# Interface mutations in a minibinder against an archaeal Lrp/AsnC regulator

The target is an archaeal transcriptional regulator of the Lrp/AsnC family.

Target sequence: MADDQTNDLDEFEAGLLTWLVESDFHIEPWSTSKAAKAFKVEEDIIYEAVASLSRKVPNRIQIFYKNGALHIAAD

Starting binder sequence: SNFNRAADPGAEITEEVAVEFFGDISPKDAFRFLEMMNRKGLLDLYEASRLYRRKGAKSVSEFLDIMDAELAQ

Structure prediction before any mutation:
């Protein structure tokens, strides 16, 4: 059965999650600017979407700060 | 409490920890705060808190707007 919380994502949020799953931000420092450029949106849109993902699908995304760098791991 | 974990060298800082450290900040502002720390290369929330106090902002949101402007330069 599909993950019911994943069905709560809008099209942009779903695309961002897919992009995060394929990214290396679990080992490379996060960059809101890179995400904004990839999706051609303002950075505030990225901040809102990441916060929404953390709320809607907390089992698919982890945001953590370690050793002076911010990381996002998604699966 | 999660306050003490925020002060530990090498400990991971999550959005939940940042929210608890500052109280009453939104998950969005917690994420923005951690990203600001990343861009400044700050090691822990105590360094970040000192920077926050030095800027004289009246809220975390205002502080983050100030930092965004400075880091864009």
């Amino acid at each position: 059965m599909a993950d019911d919380q994943t069905n709560d994502l809008d099209e942009f949020e779903a695309g961002l999650l897919t992009w995060l799953v394929e990214s290396d931000f679990h080992i490379e420092p996060w960059s809101t600017s890179k995400a904004a450029k990839a999706f051609k949106v303002e950075e505030d849109i990225i901040y809102e979407a990441v916060a929404s993902l953390s709320r809607k699908v907390p089992n698919r995304i982890q945001i953590f700060y370690k050793n002076g760098a911010l990381h996002i791991a998604a699966d | 409490s999660n306050f003490n974990r925020a002060a530990d060298p090498g400990a991971e800082i999550t959005e939940e920890v940042a929210v608890e450290f500052f109280g009453d900040i939104s998950p969005k502002d917690a994420f923005r705060f951690l990203e600001m720390m990343n861009r400044k290369g700050l090691l822990d929330l105590y360094e970040a808190s000192r920077l926050y106090r030095r800027k004289g902002a009246k809220s975390v949101s205002e502080f983050l707007d100030i930092m965004d402007a400075e880091l864009a330069q």

All structures and binding changes described here are computed predictions, not measurements.

## Contacts along the target's Ile63–Lys66 strand

After Ile13Trp, Phe31Met and Gly41Thr, the binder is predicted to bind far more loosely than the starting design. Originally, Phe31 in binder helix 3 sits in a hydrophobic pocket formed by target Trp30, Tyr47, Val50, Ile63, Leu70 and Ile72. In the binder's loops, Ile13 packs against target Tyr65 and pairs with its backbone, while Gly41 only grazes the target. The mutant has no reliably predicted binding mode, and the loss cannot be assigned to one mutation. The starting design remains the current lead.

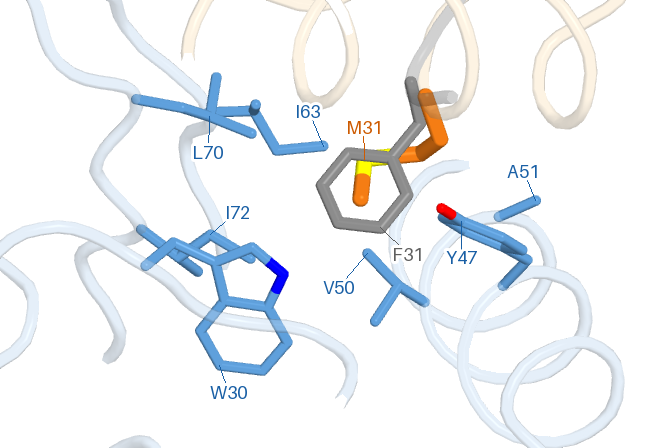
Phe31Met near target Trp30, Tyr47, Val50, Ile63, Leu70 and Ile72, with the old side chain gray, the new one orange and target residues blue. Dashes in these pictures mark polar contacts in a single prediction; the description keeps to bonds found in a majority of the models.

Carrying Glu15Leu, the design is expected to be a much stronger binder than the current lead. Glu15, in binder helix 2, lies against target Ile63. Leucine keeps this contact and adds a hydrogen bond between the two residues' backbones. A nonpolar side chain plausibly suits the isoleucine better than a carboxylate, which is costly to shield from water. This design becomes the current lead.

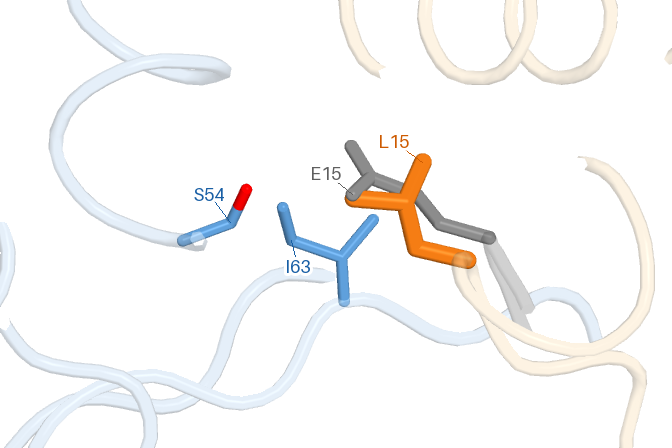
Glu15Leu beside target Ser54 and Ile63.

## Helix 3 and the flanking loops

When Thr14Val, Lys28Trp and Met37Ser are introduced, predicted affinity falls sharply. Binder Lys28 forms salt bridges with target Asp44 and Glu48, whereas tryptophan rests against target Val50 and Ala51. Binder Ser37 hydrogen-bonds to target Tyr65 without methionine's packing, and binder position 14 stays peripheral. The binder also shifts, separating its Ile13 from target Tyr65. Lost charge pairing and a looser hold on the tyrosine may both contribute, and the mutations are dropped.

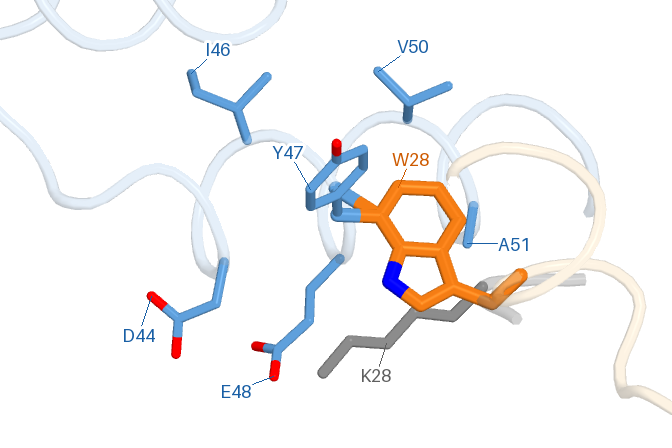
Lys28Trp with target Asp44, Tyr47, Glu48, Val50 and Ala51.

With Glu35Met, predicted binding is severely impaired relative to the current lead. Glu35, in binder helix 3, hydrogen-bonds to target Tyr47 and to both the side chain and backbone of target Thr32. Methionine still touches target Trp30, Tyr47 and Leu70 but makes none of these bonds, and binder Asn38 loses its hold on target Ala69 and Leu70. Nonpolar packing apparently cannot replace the polar interactions here, so Glu35 stays.

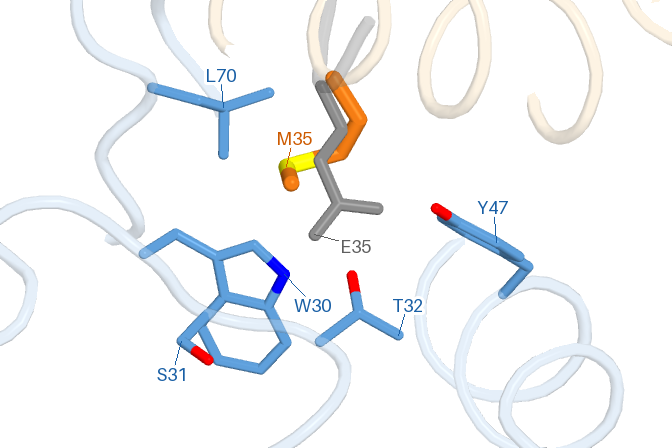
Glu35Met with target Trp30, Thr32, Tyr47 and Leu70.

Together, Glu12Ile, Thr14Tyr and Arg32Leu make little difference to predicted binding. In the binder loop, Ile12 meets target Phe64 and Lys66 as glutamate does, and Tyr14 packs against target Gln62 and Phe64, where threonine makes little contact. In binder helix 3, Leu32 preserves the contact with target Tyr47. Elsewhere, binder Asn38 gains hydrogen bonds while binder Glu35 loses some of its interactions. These gains and losses may cancel, and the current lead is retained.

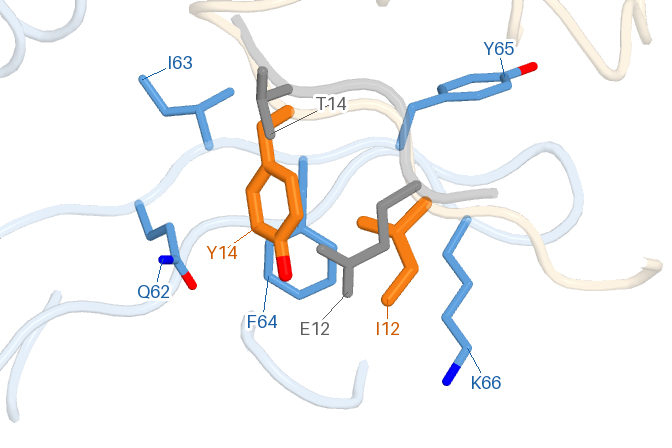
Glu12Ile and Thr14Tyr along target Gln62 to Lys66.

The design with Ala11Leu, Ile13Ala and Leu43Arg is expected to bind far more weakly than the current lead. All three binder loop positions lie near target Tyr65, but only Ile13 engages it closely. Alanine can still form backbone hydrogen bonds but offers much less packing surface. This is one possible cause, although the mutations are not separated and the mutant complex is too uncertain to interpret. None is kept.

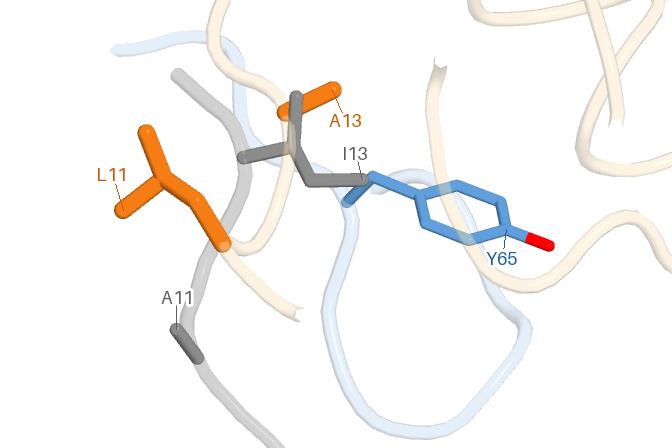
Ile13Ala and Ala11Leu beside target Tyr65.

After Gly10Tyr, the binder is predicted to bind as before. Gly10, in a binder loop, only brushes target Lys66, and tyrosine finds no consistent partner. Binder Glu12 loses contact with target Lys66 at no evident cost. Position 10 seems too peripheral for an aromatic ring to help, and glycine is retained.

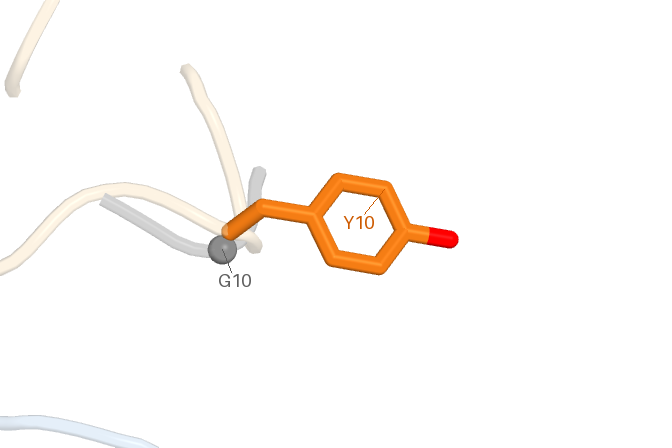
Gly10Tyr, with no target residue close enough to be drawn.

Carrying Phe31Trp, the design is modelled as a much weaker binder than the current lead. Binder Phe31 occupies the pocket between target Trp30, Tyr47 and their aliphatic neighbors, and with tryptophan the binder cannot be placed with confidence. Both side chains are aromatic, which suggests that the indole's size or shape fits poorly. Phe31 stays.

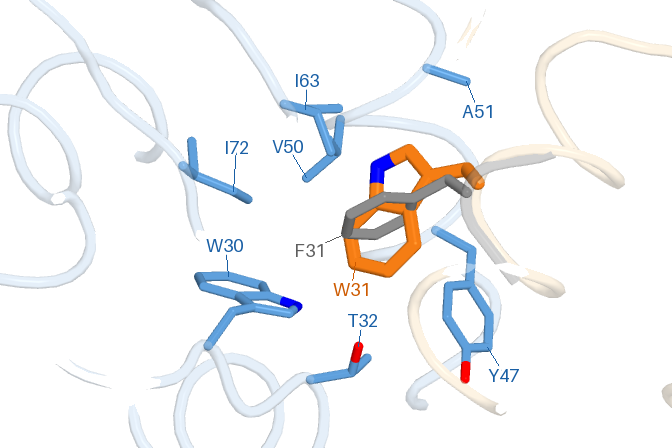
Phe31Trp with target Trp30, Tyr47, Val50, Ile63 and Ile72.

When Gly10Glu, Leu15Trp and Pro27Phe enter the binder, predicted affinity drops steeply. In the current lead, Leu15 lies against target Ile63, Pro27 in helix 3 skims target Ala51 and Ser54, and Gly10 is marginal. The two large rings might crowd the interface, but no dependable mutant complex is available to support this. The set is discarded.

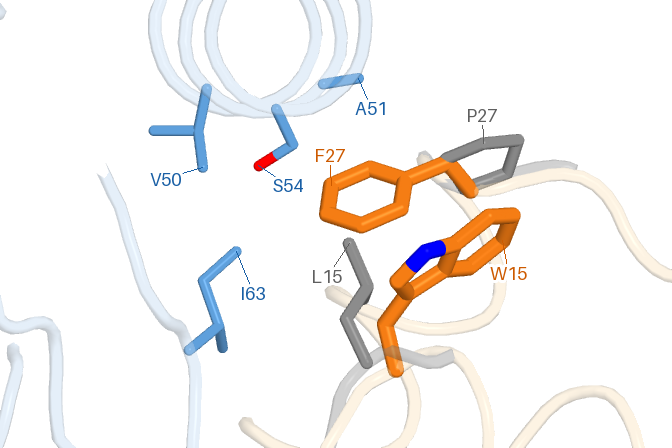
Pro27Phe and Leu15Trp with target Val50, Ala51, Ser54 and Ile63.

With Pro27Asn, Glu35Gln and Leu42Ala, modelled binding is greatly impaired relative to the current lead. Binder Asn27 gains a hydrogen bond to target Ser54, and binder Ala42 preserves the bond from its backbone to target Tyr65. Binder Gln35 hydrogen-bonds to target Trp30 and Thr32 but lacks glutamate's charge and its bond to target Tyr47. That loss is a plausible cause given the Glu35Met result, although this design does not isolate it. The current lead stands.

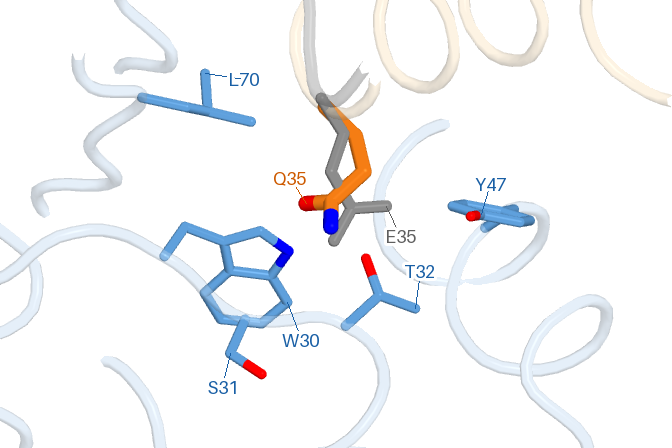
Glu35Gln with target Trp30, Thr32, Tyr47 and Leu70.

## The loop facing target Phe64 and Lys66

Glu12Trp makes the binder bind no differently in the prediction. Tryptophan lies against target Phe64 and Lys66, as glutamate does, and the backbone of binder Asn38 gains a hydrogen bond to target Tyr65. The added aromatic surface brings no apparent benefit and is not carried forward.

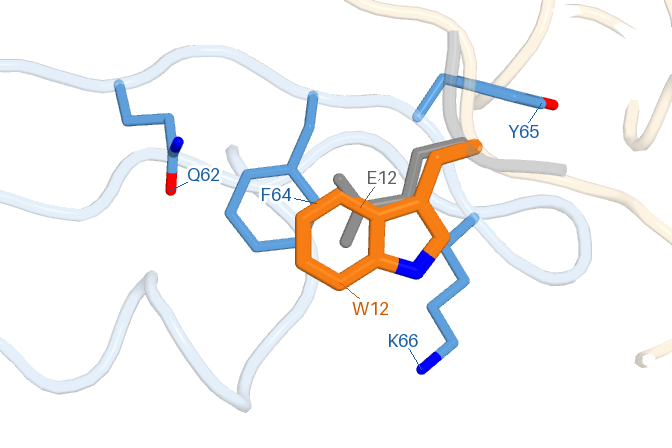
Glu12Trp with target Gln62, Phe64, Tyr65 and Lys66.

The Glu12Tyr design is expected to bind about as strongly as the current lead. Tyrosine also contacts target Phe64 and Lys66, with the same additional bond from binder Asn38. Acidic and aromatic residues thus seem interchangeable here, perhaps because the site remains partly exposed to water. Glu12 is retained.

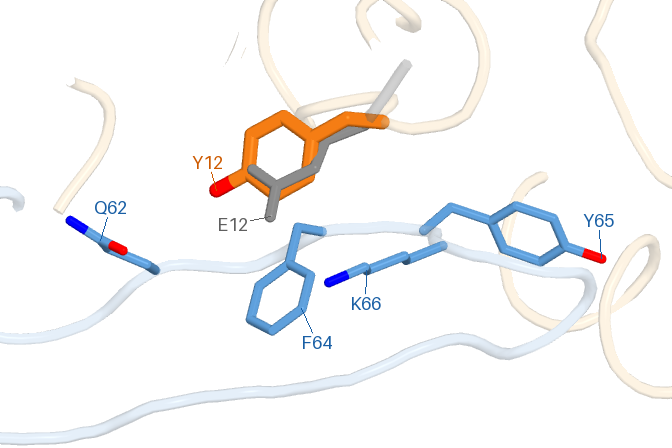
Glu12Tyr with target Gln62, Phe64, Tyr65 and Lys66.

## The helix 3 face against target Tyr47 and Leu70

After Glu35Lys, the binder is predicted to bind far more loosely. Glutamate can accept hydrogen bonds from target Thr32 and Tyr47, whereas lysine is a longer, positively charged donor. No reliable complex is obtained, consistent with a site that favors a carboxylate. The mutation is dropped.

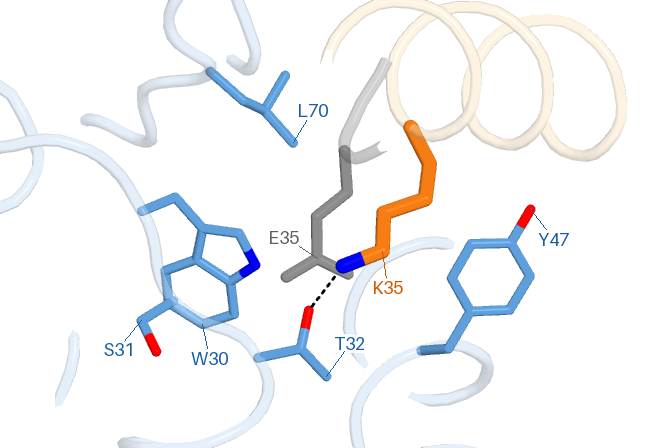
Glu35Lys with target Trp30, Thr32, Tyr47 and Leu70.

Carrying Phe31Gln, the design is expected to be a weaker binder than the current lead, though the loss is smaller than with tryptophan. Glutamine touches target Tyr47 and Val50 and hydrogen-bonds to the tyrosine's backbone, but no longer reaches target Trp30, Ile63, Leu70 or Ile72. Binder Lys28 and Asn38 also lose contacts. The pocket appears to admit this neutral polar residue without being well filled by it, and Phe31 is kept.

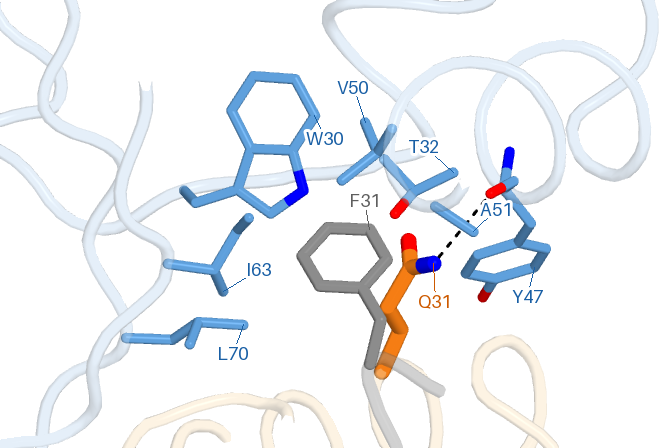
Phe31Gln with target Trp30, Tyr47, Val50, Ile63 and Leu70.

When Arg32Lys is introduced, predicted affinity holds. Both side chains rest against target Tyr47, with only small contact changes at binder Glu35 and Asn38. Leucine makes the same contact in an earlier design, which suggests that a stretch of hydrocarbon is sufficient here. The current lead keeps Arg32.

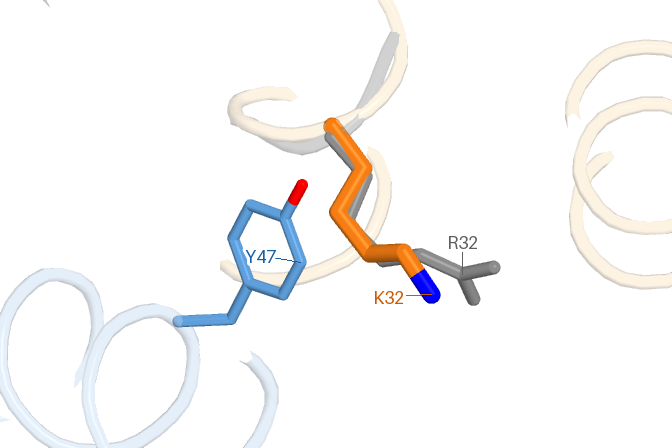
Arg32Lys beside target Tyr47.

With Phe31Arg, computed binding is severely impaired relative to the current lead. The mutation removes the ring from the target's hydrophobic pocket, and no convincing bound arrangement emerges. Burying a long, charged side chain there is presumably costlier than burying glutamine. Phenylalanine again stays.

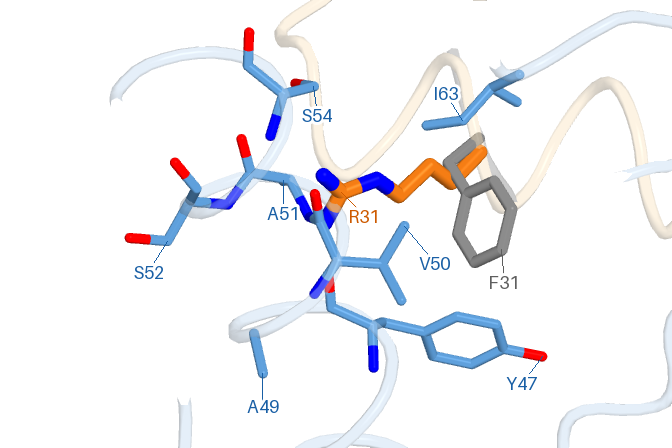
Phe31Arg laid onto the earlier design's pose, with target Tyr47, Val50, Ala51, Ser54 and Ile63.

Leu15Lys, Phe31Val and Glu35Lys are predicted to make the binder bind much worse. They put a charge beside target Ile63, shrink the pocket-filling residue and reverse the charge facing target Thr32 and Tyr47. The resulting complex is too uncertain to yield contacts. Glu35Lys alone produces a large predicted loss, so little can be concluded about the other two mutations. None is retained.

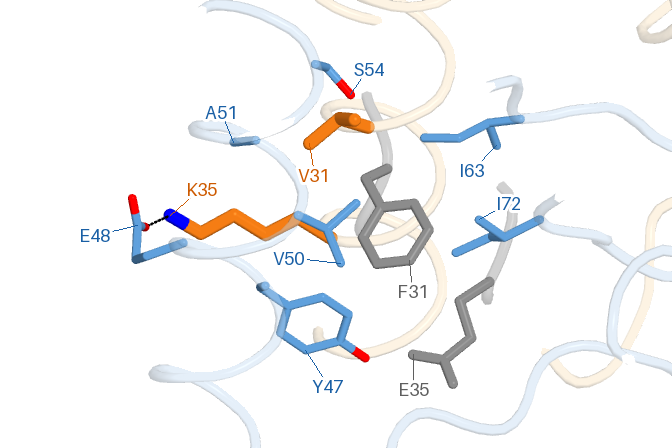
Phe31Val and Glu35Lys with target Tyr47, Glu48, Val50, Ile63 and Ile72.

The Glu35Asp design is expected to bind more strongly than the current lead. Aspartate keeps the negative charge and the hydrogen bonds to the side chains of target Thr32 and Tyr47. It gives up the bond to that threonine's backbone and the packing against target Trp30 and Leu70, so the contacts alone do not explain the gain. A shorter side chain may lose less flexibility on binding. This design, carrying Glu15Leu and Glu35Asp, becomes the current lead.

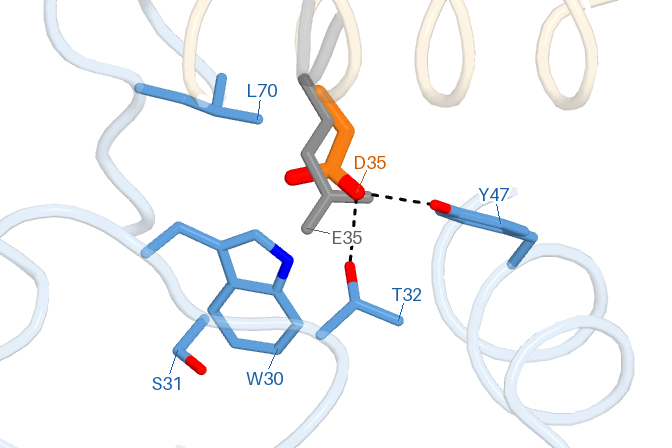
Glu35Asp with target Trp30, Thr32, Tyr47 and Leu70.

After Val19Arg, Phe33Ile and Asn38Gln, the binder is predicted to bind more tightly than the current lead. Binder positions 19 (helix 2) and 33 (helix 3) make no persistent target contact before or after mutation. Gln38, in helix 3, retains asparagine's hydrogen bonds to the backbones of target Trp30 and Leu70. It adds packing against target Ala69 and a bond from its own backbone to target Tyr65. These contacts may account for the gain, but the other mutations could act through the binder's fold. All three are carried forward.

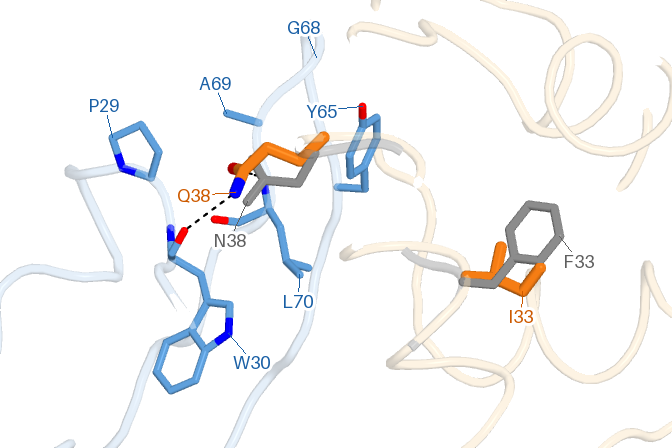
Asn38Gln and Phe33Ile with target Trp30, Tyr65, Ala69 and Leu70.

## The complete interface

The best design combines Glu15Leu, Val19Arg, Phe33Ile, Glu35Asp and Asn38Gln. It is predicted to bind far better than the starting design, with a confidently modelled interface.

Final binder sequence: SNFNRAADPGAEITLEVAREFFGDISPKDAFRILDMMQRKGLLDLYEASRLYRRKGAKSVSEFLDIMDAELAQ

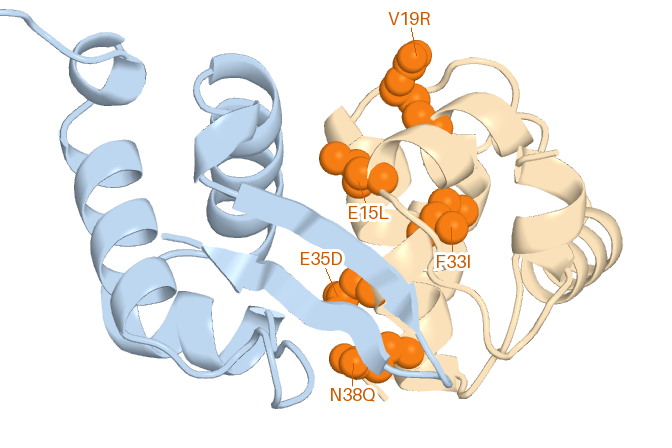
The whole final complex, with the target pale blue, the binder pale orange and side chains that differ from the start as orange spheres.

The predictions favor an interface centered on binder helix 3. Position 31 does best with phenylalanine in the target's hydrophobic pocket. Position 35 favors a carboxylate facing target Thr32 and Tyr47, with aspartate ahead of glutamate. The best design also has an amide at position 38 that reaches the target's backbone, and a lysine at position 28 paired with target Asp44 and Glu48, although neither position is varied alone.

Along the target's strand, the predictions favor leucine over glutamate at binder position 15. Its packing against target Ile63 persists in the final design, whereas its backbone hydrogen bond does not. Binder Ile13, Leu34 and Met37 supply nonpolar surface around target Tyr65 and appear worth preserving. Binder positions 10, 12 and 32 tolerate the single mutations tested, without predicted benefit.

The changes to avoid, by these predictions, are a larger ring or a polar or charged residue at position 31, and loss of the negative charge at position 35. Evidence from combined mutations also argues, less directly, against removing the Lys28 salt bridges or trimming the side chains that surround target Tyr65.